# Recognition of bacterial PurS by a helical minibinder

The target is PurS, a subunit of bacterial phosphoribosylformylglycinamidine synthase, an enzyme of purine biosynthesis. The site is formed mainly by two loops and the helices beside them.

Target sequence: MRVTVLVRPKEGILDPQGEAVQGSLRKLGFAVGGARVGRLVDLEVEASSEQDARDQAERMCQELLANPLIESFEVEVEVEVEVEGGGA

Starting binder, 72 residues: ENAFLRFLDRLYERMLAAVKDPDNKDFLKRAYAQYRDIYRETLASGDEKQAARLEDYILPAFAFIEREMINN

A model of the two together, with the target as the first chain:
């Protein structure tokens, strides 16, 4: 199963990469209020169900992919390509 | 005192003396204060494993600031 993990700095945590991006964009003339830079991790997960894949990915985030004190994460499990959102 | 905190404090003082851009200087001061406080609180809680993981976050973060906000 294909799983996408999005990792971001938690709200309030200073982000040097975001600060640098904001500064560069402003020097280029873009009006930005701020930038937050995270990571996207695409995974192939051997799982028995969508929920199983999600549970495994969440454990991966807690153990490795995110620093739980300073980062948040979102887990997205890809929908099967043969289903148009309603086929179960 | 903790060896990582002594190293971080010395690194910060060198970087603070080198930074010229006022906005980057302000960001460095705020990042140092925040990261140092989080690290100290984690040590005080006795969670040495999480403190080590914080070191692995803080060091690259400071290296990035030095490369992109001070030396650039």
């Amino acid at each position: 199963m294909r799983v996408t993990v999005l990792v971001r700095p938690k709200e309030g945590i200073l982000d040097p990469q975001g600060e640098a991006v904001q500064g560069s964009l402003r020097k280029l003339g873009f009006a930005v209020g701020g930038a937050r830079v995270g990571r996207l991790v695409d995974l192939e997960v051997e799982a028995s169900s969508e929920q199983d894949a999600r549970d495994q990915a969440e454990r991966m985030c807690q153990e490795l992919l995110a620093n739980p004190l300073i980062e948040s994460f979102e887990v997205e499990v890809e929908v099967e390509v043969e289903v148009e959102g309603g086929g179960a | 005192e903790n060896a990582f905190l002594r190293f971080l404090d010395r690194l910060y003082e060198r970087m603070l003396a080198a930074v010229k851009d006022p906005d980057n200087k302000d960001f460095l001061k705020r990042a140092y204060a925040q990261y140092r406080d989080i690290y100290r609180e984690t040590l005080a809680s006795g969670d040495e494993k999480q403190a080590a993981r914080l070191e692995d976050y803080i060091l690259p973060a400071f290296a990035f600031i030095e490369r992109e906000m001070i030396n650039n």

One target loop runs from G12 to D15 and leads into a helix bearing P16, Q17, E19 and A20. The other includes A66 to I70 and is followed by E71. The binder meets them with its second and third helices.

Every effect on binding described here comes from calculation rather than experiment, as does every structure. Each variant is compared with the working design, the best found up to that point.

## The surface around target L14 and P16

The first variant combines M15->H, L54->F and I65->F. Binder M15 has no lasting target contact, L54 rests on target I70, and I65 on target P16. Computed binding goes down. Both phenylalanines keep those partners and F65 adds target E19, but binder R30 loses target L14 and binder F64 loses P16. The bulkier rings may disturb neighboring packing.

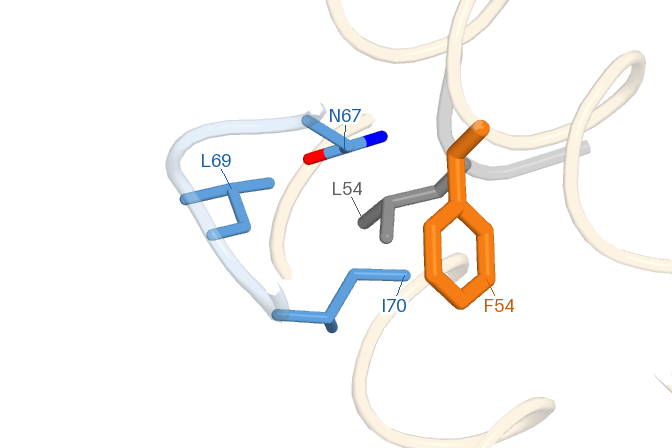
L54->F near target N67, L69 and I70, with the old side chain gray, the new one orange and target residues blue. Dashes in these pictures mark polar contacts in a single prediction; a bond that most other predictions lack is treated as absent in the text.

A31->L enlarges a second-helix residue that only grazes target L14. The variant is predicted to bind more tightly and becomes the working design. Leucine lies against both L14 and P16, probably filling a nonpolar space that alanine's methyl group leaves open. Binder Y57 also gains target E71, while binder R30 and M69 lose their packing.

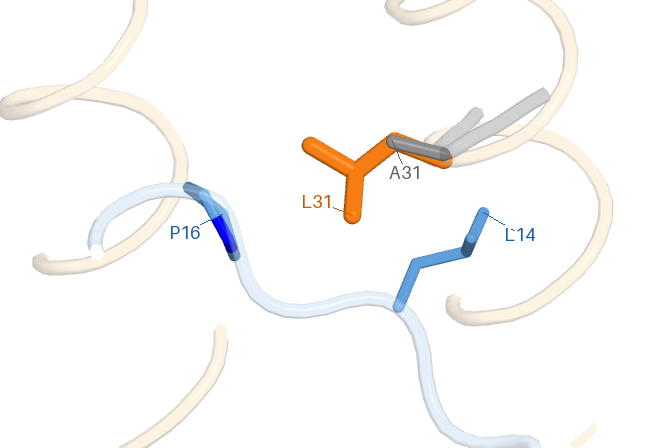
A31->L beside target L14 and P16.

R30->H and Q34->K come next. Binder R30 brushes target L14, while Q34 hydrogen-bonds to the backbone of target G12 and L14 and touches I13 and L14. The pair is predicted to be severely damaging, and no reliable bound arrangement emerges. A glutamine amide both donates and accepts hydrogen bonds, whereas lysine only donates, which may leave the loop poorly matched.

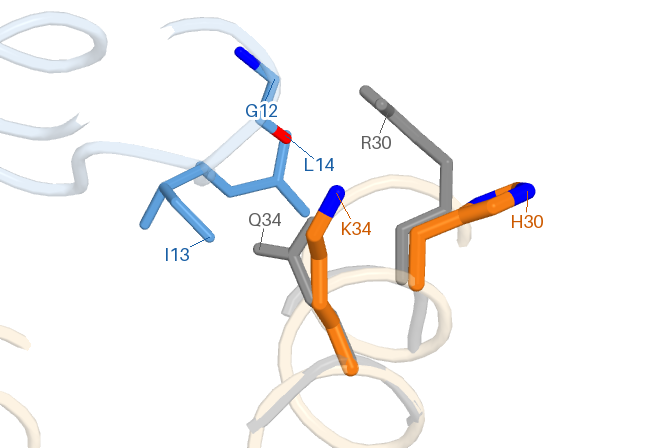
Q34->K and R30->H, laid onto the earlier design's pose, near target G12, I13 and L14.

L31->M replaces the leucine covering target L14 and P16, while M69->F changes a third-helix residue now without steady contact. Computed binding goes up, and both are carried forward. Binder M31 retains only P16, and F69 just reaches target E19. These sparse contacts do not explain the gain.

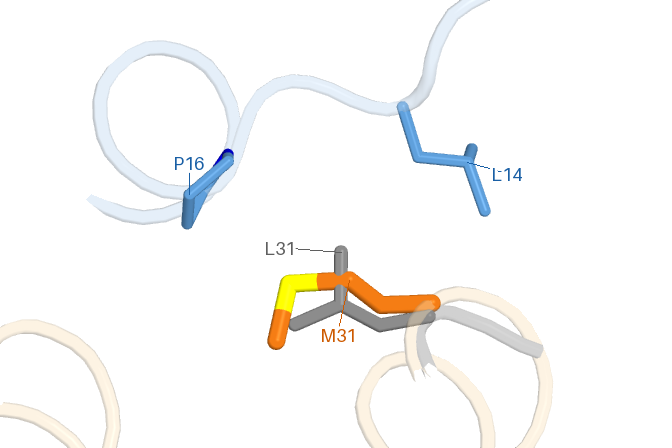
L31->M beside target L14 and P16.

## Across both target loops

Q34->T and I38->V shorten the binder's backbone-bonding glutamine and an isoleucine that rests on target I70. Computed binding falls steeply, and the binder cannot be placed with confidence. Threonine is probably too short to reach the loop backbone, and valine offers I70 less surface, but their effects cannot be separated.

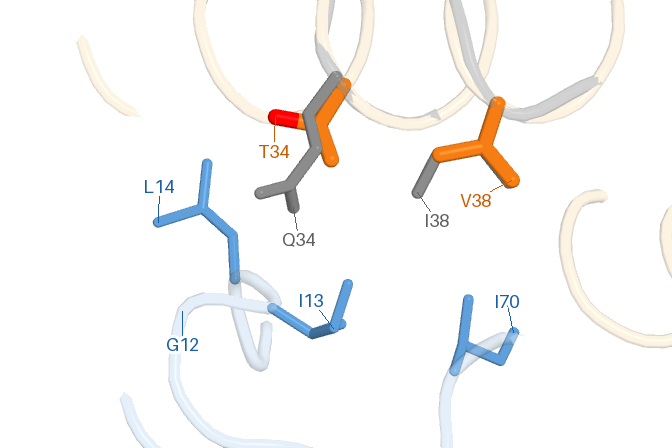
Q34->T and I38->V, laid onto the earlier design's pose, with target G12, I13, L14 and I70.

Y35->F and F64->W alter two binder aromatics. Y35 hydrogen-bonds to the backbone of target L14, and F64 covers target P16, Q17 and A20. This variant is predicted to bind much more weakly. F35 touches target I13 but has no hydroxyl for the bond, and W64 loses P16. Either loss could matter.

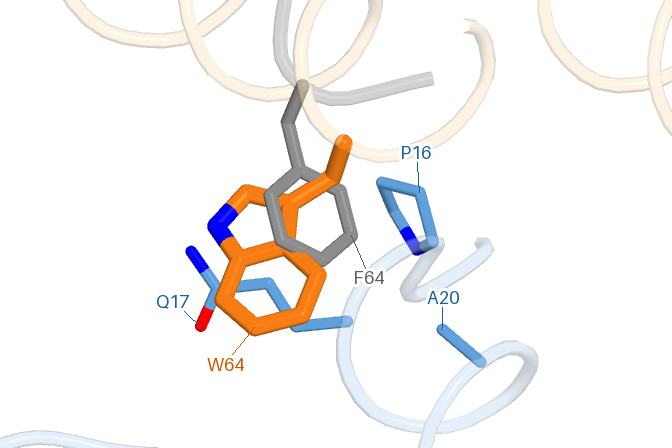
F64->W beside target P16, Q17 and A20.

M31->L restores leucine where methionine touches target P16, accompanied by A52->K at a binder position without steady contact. The combination is predicted to be tolerated, with essentially no change, and is not adopted. L31 regains target L14, and K52 finds no partner. Leucine and methionine appear similarly suited to this patch.

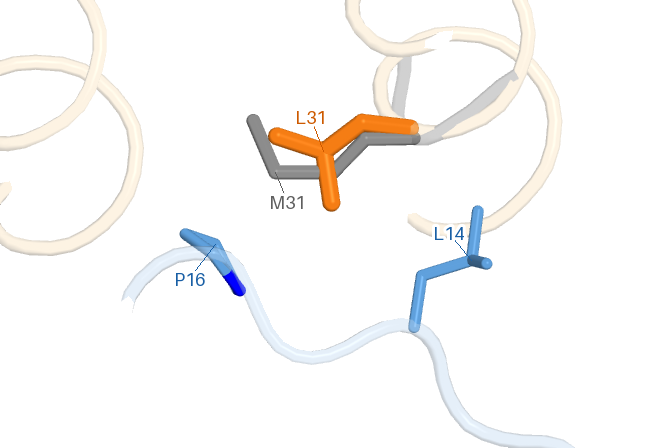
M31->L beside target L14 and P16.

K49->L removes a binder lysine that forms a salt bridge with target E63, and F64->Y adds a hydroxyl to the ring over target P16, Q17 and A20. Computed binding declines. Y64 keeps its partners, but L49 contacts nothing steadily, and binder T42 loses target L69. The missing charge pair is a plausible cause, though the hydroxyl may also carry a cost.

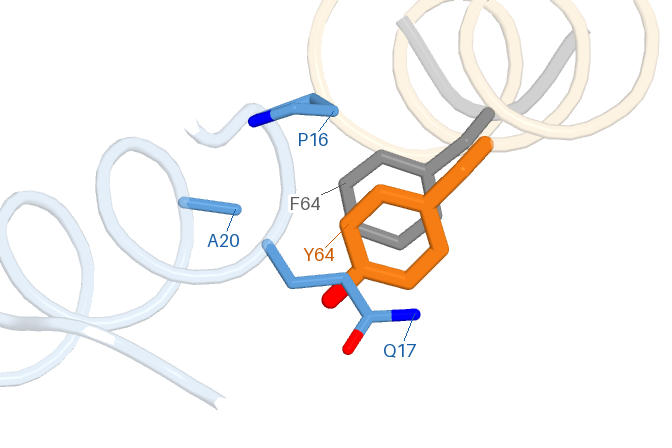
F64->Y beside target P16, Q17 and A20.

Y57->M, made alone, replaces the third-helix ring lying on target I70 and E71. Computed binding drops sharply. Methionine keeps I70 but loses E71, suggesting that a slender, flexible chain cannot stand in for tyrosine's broad face.

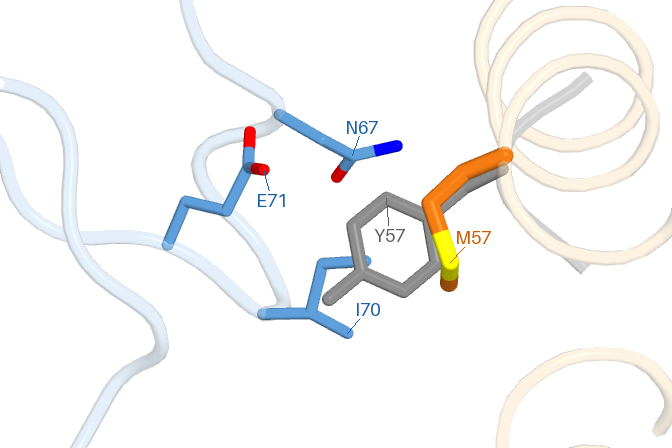
Y57->M near target N67, I70 and E71.

Y35->L changes only the tyrosine bonded to the backbone of target L14. The substitution is predicted to be damaging. Leucine makes no lasting contact, binder I38 loses target I70, and binder Y57 loses target E71. As with phenylalanine, the hydrogen bond is gone, so tyrosine's reach and hydroxyl probably help seat the binder.

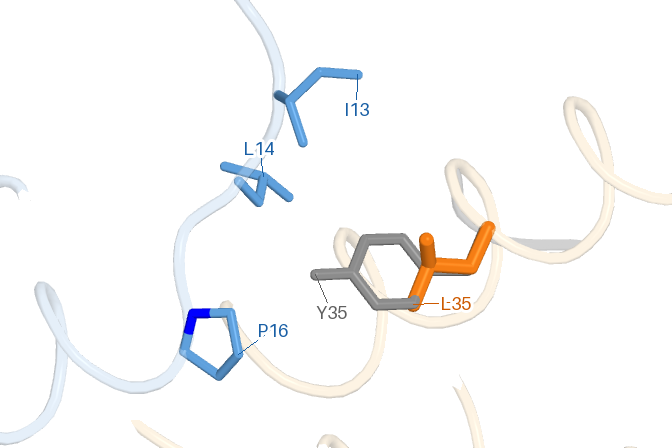
Y35->L near target I13, L14 and P16.

## Binder contacts near target E19 and L69

F27->N and I38->L are tested together. Binder F27 spans target L14, P16 and E19, and I38 meets target I70. Much weaker binding is predicted, with no dependable docked structure. Small, polar asparagine seems a poor replacement for the ring, while leucine's different branching may or may not contribute.

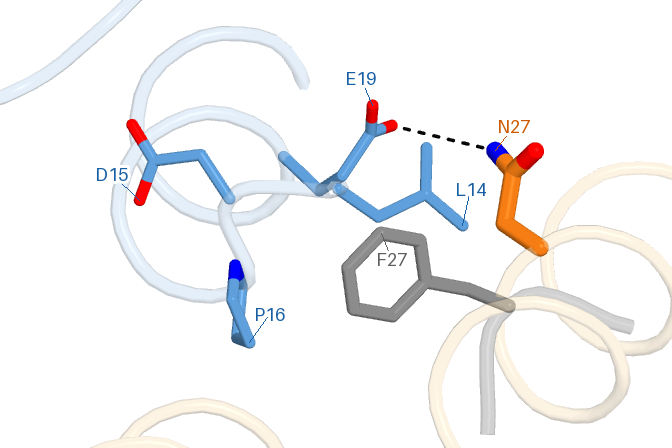
F27->N near target L14, D15, P16 and E19.

A3->E and F7->Y, both at first-helix positions without steady contact, accompany L54->F. Binder L54 now touches target L69 as well as I70. Computed binding goes down. F54 keeps only I70, and binder Q50 picks up target P68. The ring may fit less well than leucine, although indirect effects from the first helix remain possible.

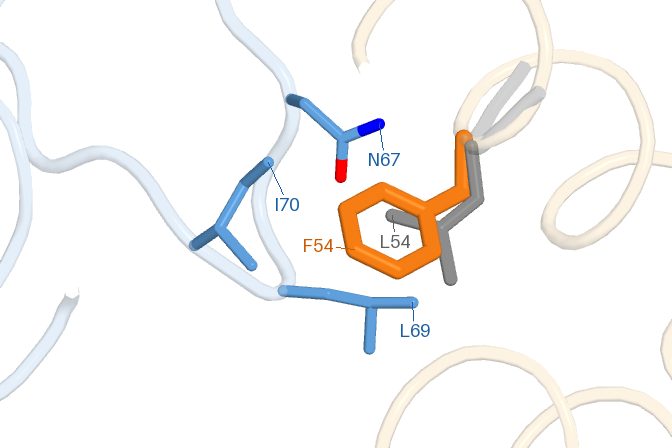
L54->F near target N67, L69 and I70.

F27->N by itself removes the binder ring from target L14, P16 and E19. It is predicted to be highly damaging, and again the complex has no trustworthy geometry. This substitution is therefore sufficient for a large loss without I38->L, probably because it uncovers the nonpolar surface of L14 and P16.

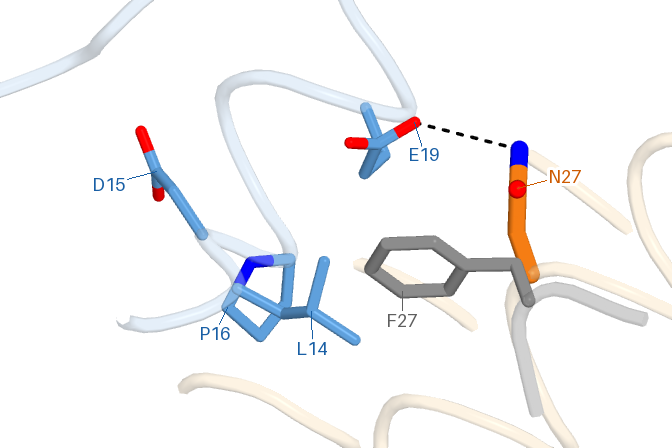
F27->N with target L14, D15, P16 and E19.

Q50->I replaces a binder glutamine that skims target N67, P68 and L69, while L54->F again replaces the leucine on target L69 and I70. The result is a large fall in computed binding. I50 settles against P68 and L69, and binder I38 gains L69, but F54 holds only I70. Added nonpolar contact evidently need not mean a better fit. Every variant containing F54 scores lower, which casts suspicion on it, though it is never tested alone.

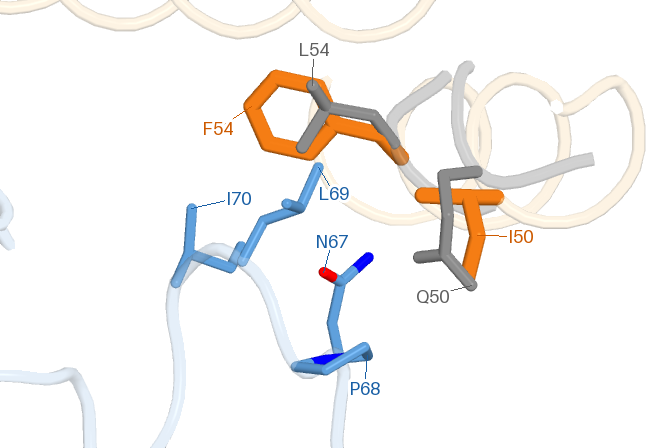
L54->F and Q50->I near target N67, P68, L69 and I70.

## The target's loop backbone and the interface rim

Q34->M exchanges the binder amide bonded to target G12 and L14 for a nonpolar chain of similar length. The variant is predicted to bind far more weakly. Methionine still touches target I13 and L14, but the backbone bonds disappear, and binder Y57 loses target E71. Occupying the space appears insufficient without the hydrogen bonds.

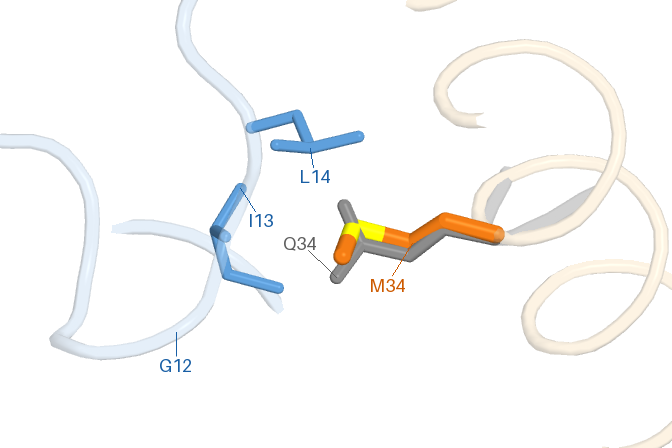
Q34->M beside target G12, I13 and L14.

Y57->F removes the hydroxyl from the binder ring on target I70 and E71, and E68->D shortens a binder residue touching target A20. Computed binding decreases. F57 retains both partners, whereas D68 hardly reaches A20. Either the hydroxyl or the lost reach could be responsible. The decline is smaller than with Y57->M, consistent with a benefit from keeping the ring.

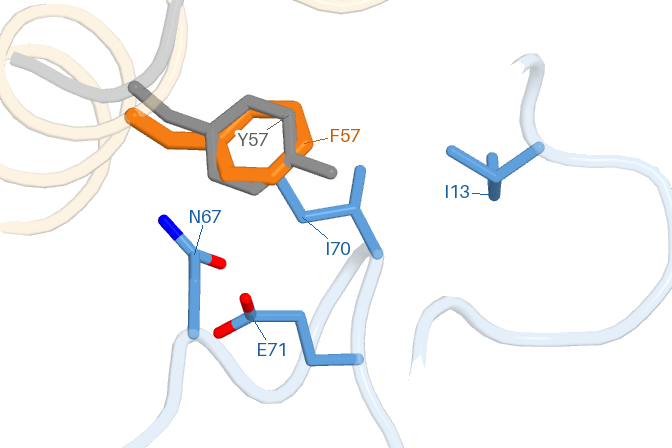
Y57->F near target I13, N67, I70 and E71.

M15->Q, M31->L and E48->L arrive together. Of these binder residues, only M31 steadily touches the target, at P16. The set is predicted to be advantageous and enters the working design. L31 again covers target L14 and P16, Q15 and L48 make no steady contact, and binder T42, I65 and E68 lose packing. Since M31->L brought no gain alongside A52->K, the other substitutions may act indirectly, but the contacts leave the cause open.

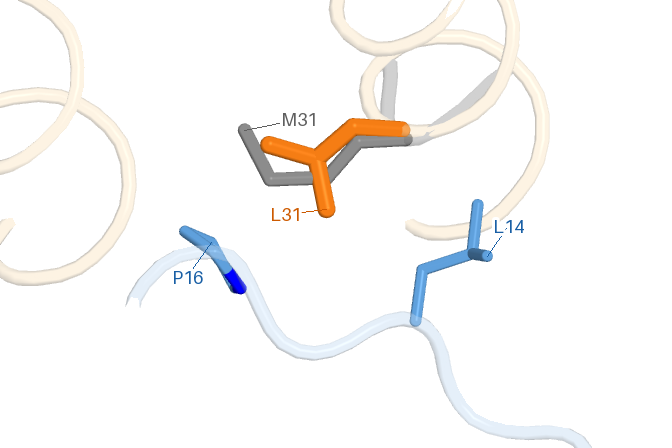
M31->L with target L14 and P16.

Q34->K is now made alone, replacing the glutamine bonded to the backbone of target G12 and L14. Computed binding plunges, and the binder's placement becomes uncertain. Lysine is thus harmful in the prediction even without R30->H. Together with the threonine and methionine variants, this points to a need for an amide at the right distance from the loop.

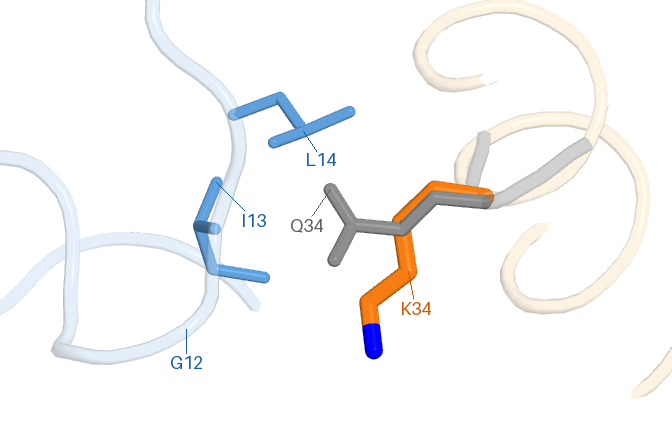
Q34->K near target G12, I13 and L14.

T42->M and I65->F enlarge binder residues that lightly touch target L69 and P16, respectively. Weaker binding is predicted. M42 now lies against L69, but binder L54 loses that partner, and F65 has no steady contact. Methionine may merely displace an existing interaction, and new contacts by binder Y35, A61 and F69 apparently do not compensate.

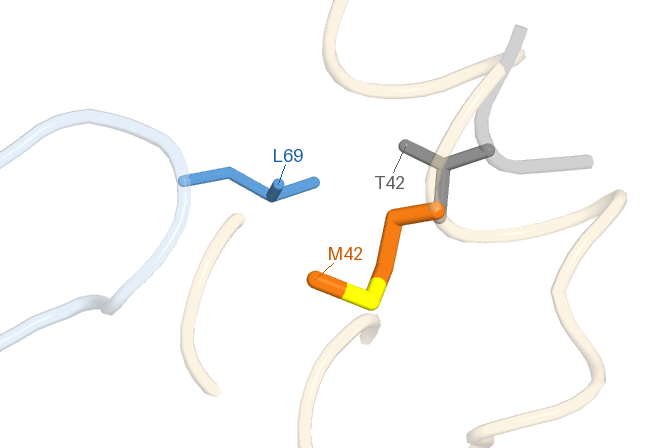
T42->M beside target L69.

## The assembled interface

The best design overall is the one produced by M15->Q, M31->L and E48->L. It differs from the start by M15->Q, A31->L, E48->L and M69->F, and is predicted to bind much more tightly, with a confidently modelled interface.

Final sequence: ENAFLRFLDRLYERQLAAVKDPDNKDFLKRLYAQYRDIYRETLASGDLKQAARLEDYILPAFAFIEREFINN

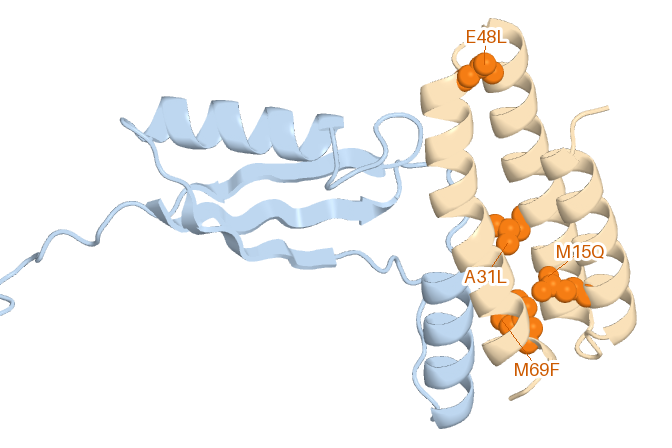
The final complex, with the target pale blue, the binder pale orange and side chains that differ from the start as orange spheres.

## What PurS asks of a binder

The predictions favor hydrogen bonds to the target's G12–L14 backbone, surrounded by fitted nonpolar packing. Binder position 34 needs glutamine, and position 35 does best with tyrosine. The target's L14–P16 surface calls for a large hydrophobic residue such as phenylalanine at binder 27, and leucine or methionine rather than alanine at 31.

At target I70 and E71, the predictions favor tyrosine at binder 57. Binder I38 and L54 against the same loop, and F64 over target P16, Q17 and A20, are worth keeping, although their replacements were tested only in combinations. Binder R53, never varied, hydrogen-bonds to the backbone of target Q62 and A66.

The changes to avoid are those that remove the amide at binder 34 or the rings at 27, 35 and 57. Extra bulk at binder 42, 54, 64 or 65 appears only in variants with weaker computed binding. The clearest gain comes from enlarging a small side chain beside target L14 and P16 while leaving the backbone hydrogen bonds intact.